# Mutating a nanobody against an acylphosphatase

The target, an acylphosphatase from unclassified Bacteroidota: MNSVSRVRIVITGNAQRVGFRHRAFQAAVALGITGKAMYVDQSLVIEAEGNDSDLGMFISWCHKGPAGSVIDNIEVVAIEKLHSKSFDIVSGVLAAKPLVTINV

The starting nanobody, numbered sequentially along its chain: QVQLQESGGGLVQAGGSLRLSCAASGSLLSIYLMGWYRQAPGKQRELVAAISVRERWYYANSVKGRFTISRDNAANTVYLQMNSLKPEDTAVYYCNVFVFRDNNGNIDYWGQGTQVTVSS

Predicted structure:
Amino acid sequence: MNSVSRVRIVITGNAQRVGFRHRAFQAAVALGITGKAMYVDQSLVIEAEGNDSDLGMFISWCHKGPAGSVIDNIEVVAIEKLHSKSFDIVSGVLAAKPLVTINV
Amino acid sequence: QVQLQESGGGLVQAGGSLRLSCAASGSLLSIYLMGWYRQAPGKQRELVAAISVRERWYYANSVKGRFTISRDNAANTVYLQMNSLKPEDTAVYYCNVFVFRDNNGNIDYWGQGTQVTVSS
């Protein structure tokens, strides 16, 4: 099973309060997953790339999260591979761009 | 449980080198991440470098090109070679083992810390 896939995972809940981004980084690197993790407003956004077996374990882990997690919603969407070589933490909390463009 | 033994810290002049080591013993699972965090006075603990059993590496931007992490799988030991040391690298360095478990909160094990002091 050598197929490589990439997903975007969007998690809402108490992710910032439980340090979910850092724990996701630890889990990803332990599994050999590449990509990035960042907080966007109240969401944790993860792009994760790896072989299907390891990626499946990572996604399963994300559904539970670190101790104390409360997950209000989790969305997982397949996205195009970027052939990332590392798993990066994007520091801080980013503001989401408007989801609805007024006047379009 | 996992026990960690660290060594290699000390006092060094700017531009010098040190090598930290961390040996893990006890009950490790097949999937884990070993590495170092550091904490300078008045600052939060930060990840410096880490290496997994899956041949993945991480380095903080501030240490890329100067520090090298490596692992001896047979001895469950990880090394941090620190070259071109700067006063800003002064901190207590803590070995960490993160043990992955796919269905719950994961467990960190921490060393006692070793002081690294870089004089200008």

Every structure and binding outcome here was computed, not measured.

## 1. S52->K and D108->F

Our first mutant, S52->K with D108->F, was predicted to bind far less tightly than the reference, our starting nanobody. It could not be placed reliably on the target. In CDR2, S52 had hydrogen-bonded to the backbone of target V29. In CDR3, D108 had made a salt bridge with target R23 and a hydrogen bond to Q26. Lysine may have been too long, and phenylalanine could supply neither bond.

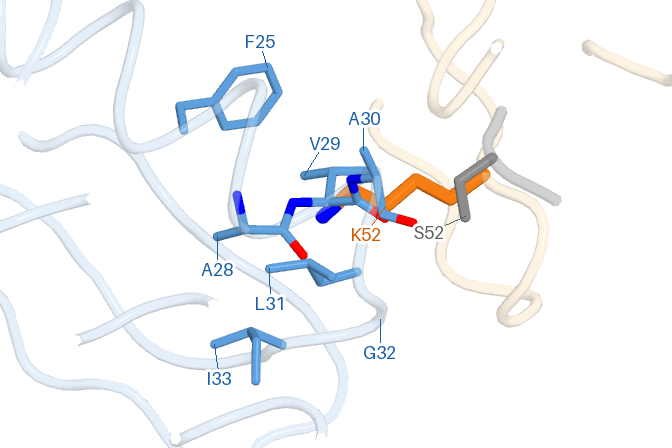
S52->K near target V29 and A30, with the mutant laid onto the earlier pose (old side chain gray, new orange, target residues blue). The close-ups each come from a single predicted structure, whose polar contacts are dashed; the description keeps to bonds found in a majority of the models.

## 2. G105->F and D108->T

With G105->F and D108->T, both in CDR3, the modelled interaction lost much of its strength. No dependable pose emerged. Threonine removed the charge facing target R23, while phenylalanine replaced a glycine that had no steady contact but may have helped the loop turn.

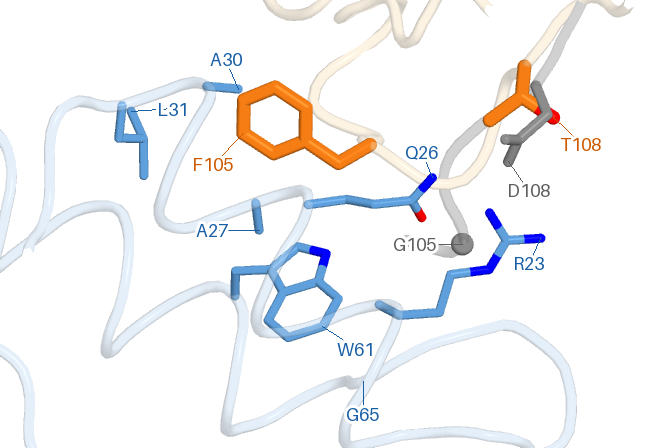
G105->F and D108->T near target R23, Q26 and W61, with the mutant laid onto the earlier pose.

## 3. R54->I and F98->I

Given R54->I and F98->I, we would expect greatly diminished binding. The pose became uncertain, so consider what was removed. The nanobody's R54, in CDR2, had paired with the target's D54 and hydrogen-bonded to the backbone of its L31. F98, in CDR3, had rested against target Q26 and A27. Isoleucine offered neither charge nor a flat ring.

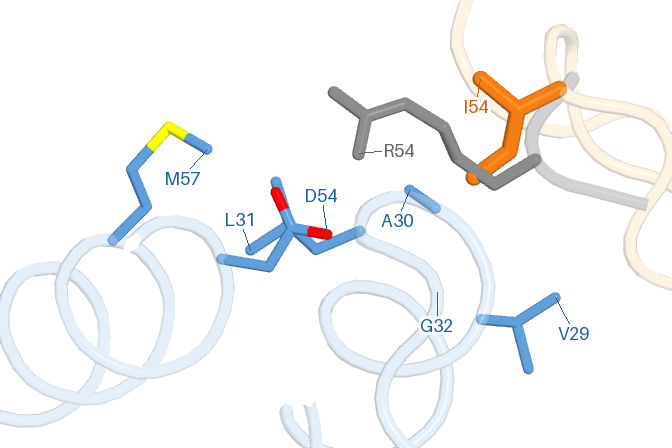
R54->I near target L31, G32 and D54.

## 4. Y32->V and G105->F

The Y32->V, G105->F mutant was predicted to bind far more weakly, and had no reliable pose. Y32, in CDR1, had only grazed target A30, so lost contacts explained little. Notice that G105->F had appeared in mutant 2 as well, which made it a suspect.

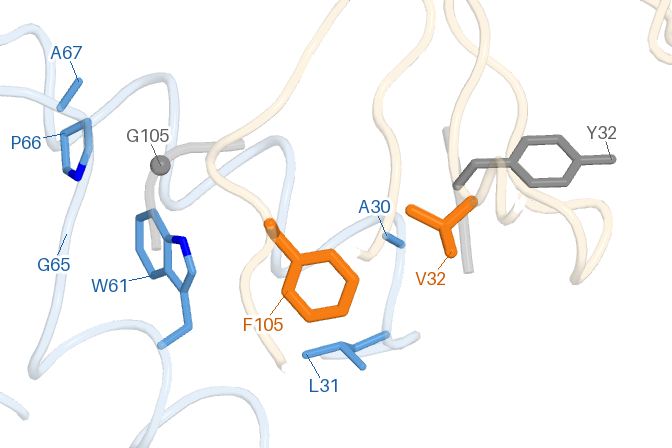
Y32->V and G105->F near target A30, W61 and G65.

## 5. L33->V and S52->R

With L33->V and S52->R, the computed interaction lost strength. The nanobody adopted a different pose. L33, in CDR1, had covered target Q26, V29 and A30, whereas the shorter valine only brushed A30 and L31. Arginine bonded to the backbone of target A30 instead of V29, perhaps needing more room than serine.

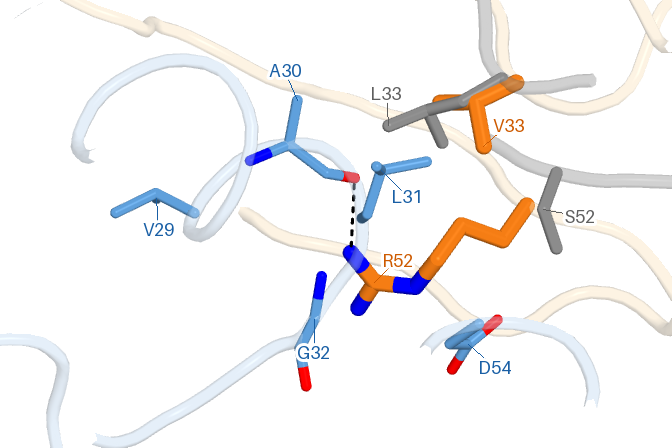
S52->R and L33->V near target V29, A30 and L31, with the old binder laid onto the new pose.

## 6. Y32->F and Y58->W

Given Y32->F and Y58->W, predicted binding was essentially unaltered. Both mutations kept an aromatic ring. F32 still skimmed target A30, and W58, in CDR2, still lay against target F25, although framework L47 lost touch with target H22.

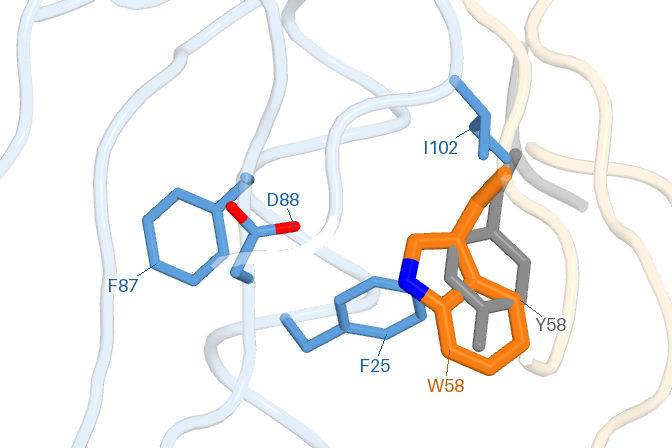
Y58->W near target F25 and F87.

## 7. L33->Q, R54->I and R56->D

The mutant combining L33->Q, R54->I and R56->D was expected to bind less tightly. R56, in CDR2, had contacted target G32 and T34, but now the nanobody moved to another surface. Q33 met target L82, and I54 met M38 and V45. D56 formed salt bridges with target R6 and K36, yet sat near the like-charged E47. Apparently the new site did not repay the loss of the old.

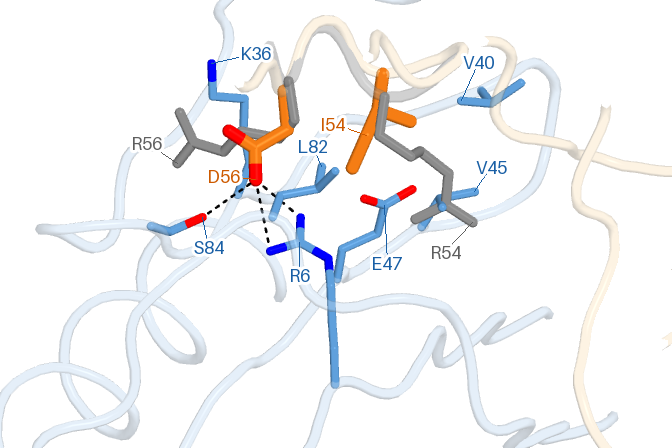
R54->I and R56->D near target R6, K36 and E47, with the old binder laid onto the new pose.

## 8. R56->N and F98->Q

With R56->N and F98->Q, the modelled interaction weakened sharply. Its geometry was unresolved. Asparagine may have been too short to keep arginine's hydrogen bond to the backbone of target G32, and glutamine put a polar group where a ring had covered target A27.

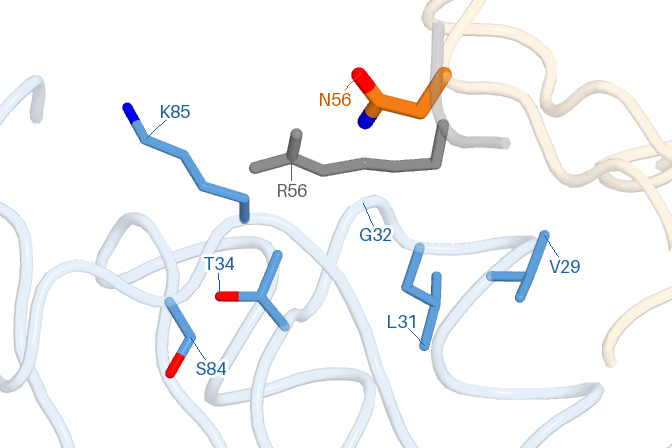
R56->N near target G32 and T34.

## 9. F98->V and N104->D

Given F98->V and N104->D, we would expect much poorer binding. No trustworthy pose appeared. Valine probably covered less of the target helix bearing Q26 and A27, while aspartate added charge at a CDR3 position that had only grazed target W61 and G65.

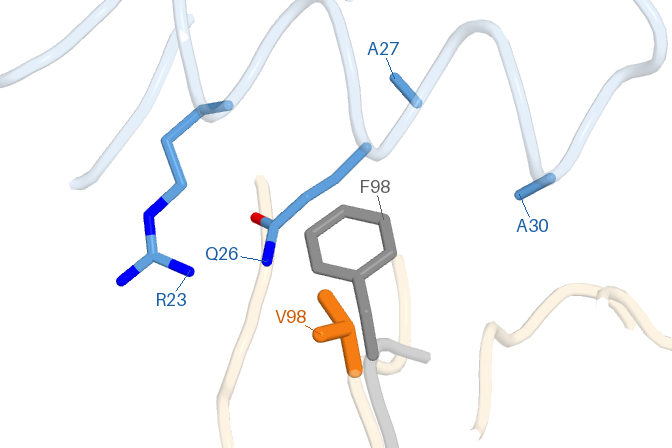
F98->V near target Q26 and A27.

## 10. I31->S and F98->L

The I31->S, F98->L mutant was predicted to bind far less tightly, with no settled pose. The nanobody's I31, in CDR1, had leaned on the target's A30 and L31. Both mutations shrank side chains that had covered this helix, plausibly leaving it poorly buried.

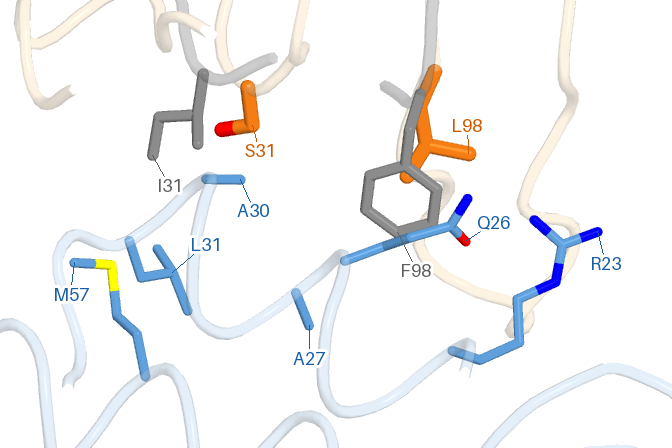
F98->L and I31->S near target Q26, A27, A30 and L31.

## 11. L33->M, S52->N and N104->G

With L33->M, S52->N and N104->G, the computed interaction gained strength, and this became our reference. M33 kept leucine's contacts, N52 kept the bond to target V29's backbone, and G104 lightly touched target W61, K64 and G65. Meanwhile, nanobody R54 lost its hold on target L31, and R56 its packing against G32. The contacts did not explain the gain, though flexible methionine or glycine may have eased the fit.

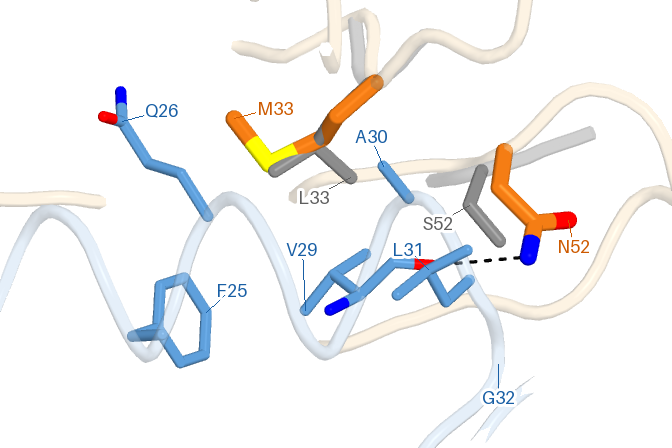
L33->M and S52->N near target Q26, V29 and A30.

## 12. Y58->N and D108->E

Given Y58->N and D108->E, predicted binding improved, and we carried both forward. N58 still touched target F25, and also reached S86 and hydrogen-bonded to the backbone of F87. The longer E108 kept the salt bridge with target R23 and recovered the bond to Q26, which D108 had lost in the reference. Either could have helped.

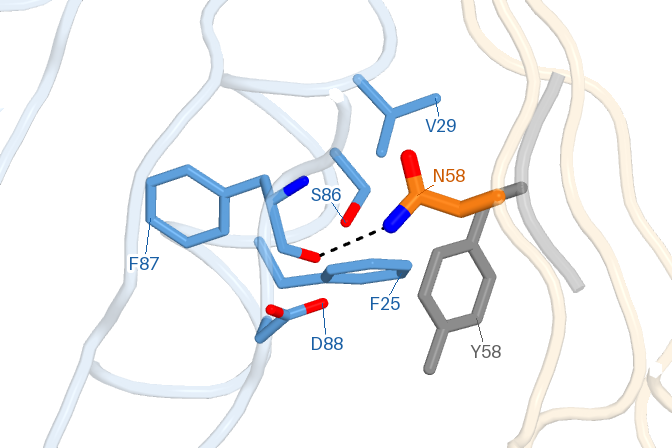
Y58->N near target F25, S86 and F87.

## 13. A50->S and F98->L

The A50->S, F98->L mutant was expected to bind far more weakly than our updated reference. It lacked a credible pose. Serine added a hydroxyl in CDR2 where alanine had brushed the nonpolar target F25 and V29, and once again the ring at 98 was gone.

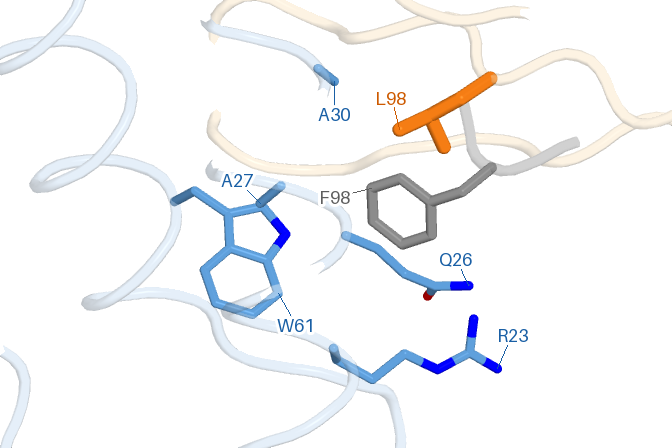
F98->L near target Q26, A27 and W61.

## 14. I31->R and F100->V

With I31->R and F100->V, the modelled interaction grew stronger, giving us a new reference. R31 lay against target L31 and M57, presumably using its hydrocarbon stem, but left A30, as did N52. In CDR3, V100 kept target A27, L31 and W61 while releasing M57. F98 now reached target W61, and N96 bonded to Q26. Perhaps the smaller valine let the loop settle closer.

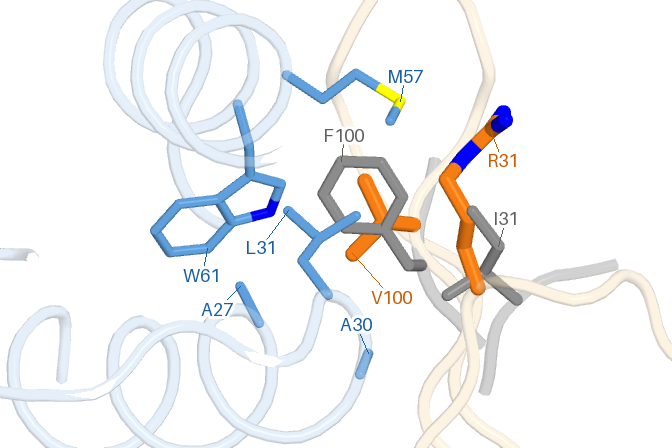
F100->V and I31->R near target A27, L31, M57 and W61.

## 15. S30->E and N103->Q

Given S30->E and N103->Q, we would expect about the same binding, and the reference stayed. In CDR1, E30 lost serine's faint contact with target A30. In CDR3, Q103 only skimmed target S60 and K64, losing a backbone hydrogen bond to K64. These contacts seemed dispensable.

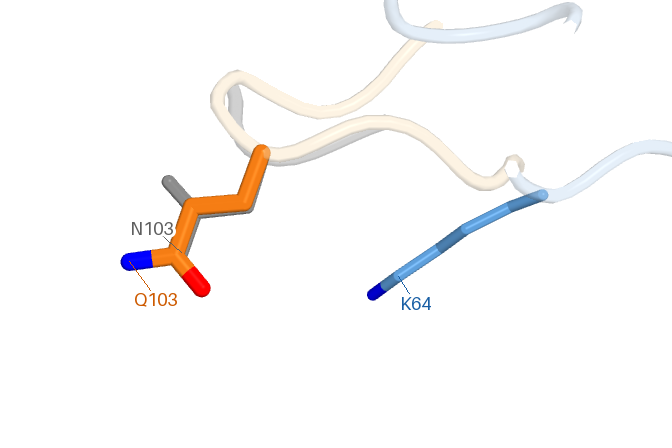
N103->Q near target K64.

## 16. F98->M and G104->Y

The F98->M, G104->Y mutant was predicted to bind much less tightly, and could not be positioned with confidence. Methionine replaced the ring spanning target Q26, A27 and W61, while tyrosine may have crowded the loop near target S60 and K64.

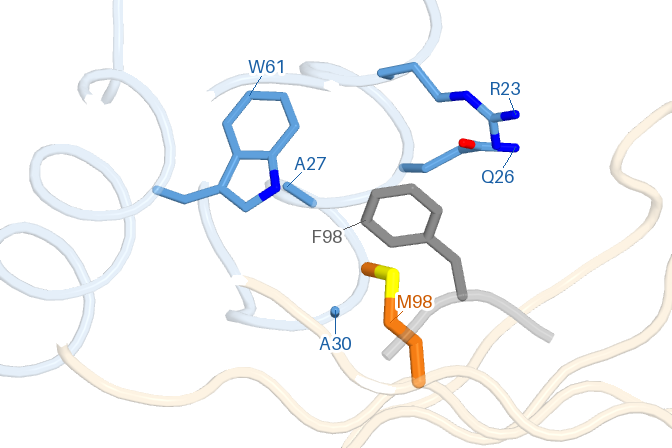
F98->M near target Q26, A27 and W61.

## 17. N58->M and G104->Q

With N58->M and G104->Q, the computed interaction lost a great deal of strength. M58 touched target F25, V29, S86 and F87, but could not make asparagine's hydrogen bond. Q104 only brushed target K64, and F98 lost W61. Replacing glycine may have disturbed CDR3, though we could not separate the two effects.

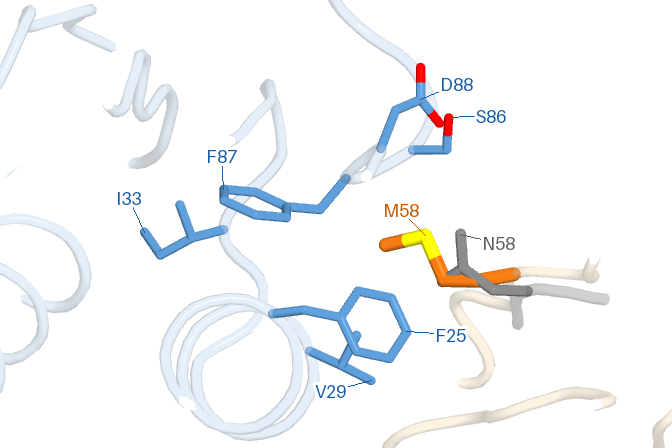
N58->M near target F25, V29 and F87.

## 18. Y32->L and A50->S

Given Y32->L and A50->S, predicted binding was diminished. L32 gained a backbone-to-backbone hydrogen bond with target A30, but S50 only grazed target F25, where alanine had sat snugly. A hydroxyl probably suited that nonpolar spot poorly.

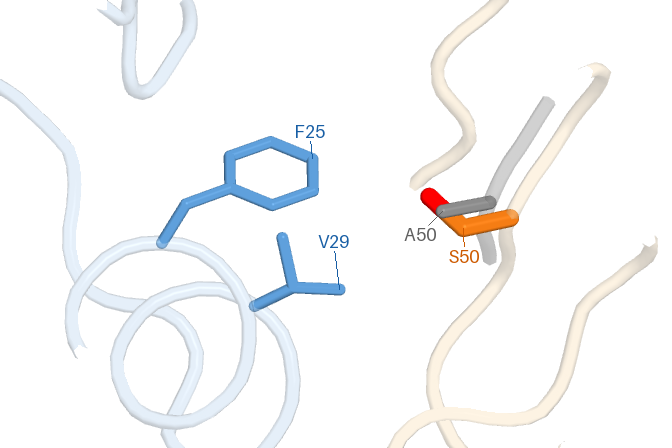
A50->S near target F25 and V29.

## What this target wants

Our best design was mutant 14, carrying I31->R, L33->M, S52->N, Y58->N, F100->V, N104->G and D108->E. It had a confident modelled interface and was predicted to bind far better than the start.

Its sequence: QVQLQESGGGLVQAGGSLRLSCAASGSLLSRYMMGWYRQAPGKQRELVAAINVRERWNYANSVKGRFTISRDNAANTVYLQMNSLKPEDTAVYYCNVFVVRDNGGNIEYWGQGTQVTVSS

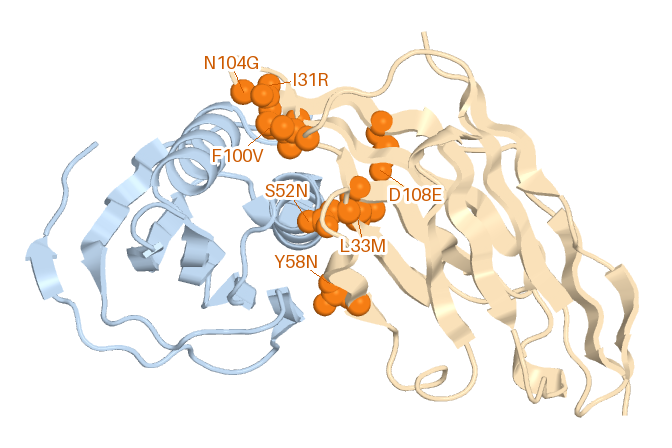
The final complex, with the target pale blue, the nanobody pale orange and side chains that differ from the start as orange spheres.

Remember that mutations always came in groups, so each preference is an inference. The predictions favored covering the target helix from H22 to L31, and neighboring W61, with nonpolar surface. The strongest pattern was nanobody F98: every mutant replacing it fared far worse. Around it, they favored methionine or leucine at 33, alanine at 50, valine at 100 and a long side chain at 31.

They also favored well-placed polar partners: an acid at 108 for target R23, arginine at 54 for target D54, and asparagines at 52 and 58 for the backbones of target V29 and F87. In the final model, nanobody Y37 hydrogen-bonded to target H22 and Q26, N96 to Q26, and N106 to W61, though none was varied.

Finally, the predictions argued against long, positively charged residues at 52, a hydroxyl at 50, removing the charges at 54, 56 or 108, and putting larger side chains in place of the glycines at 104 and 105.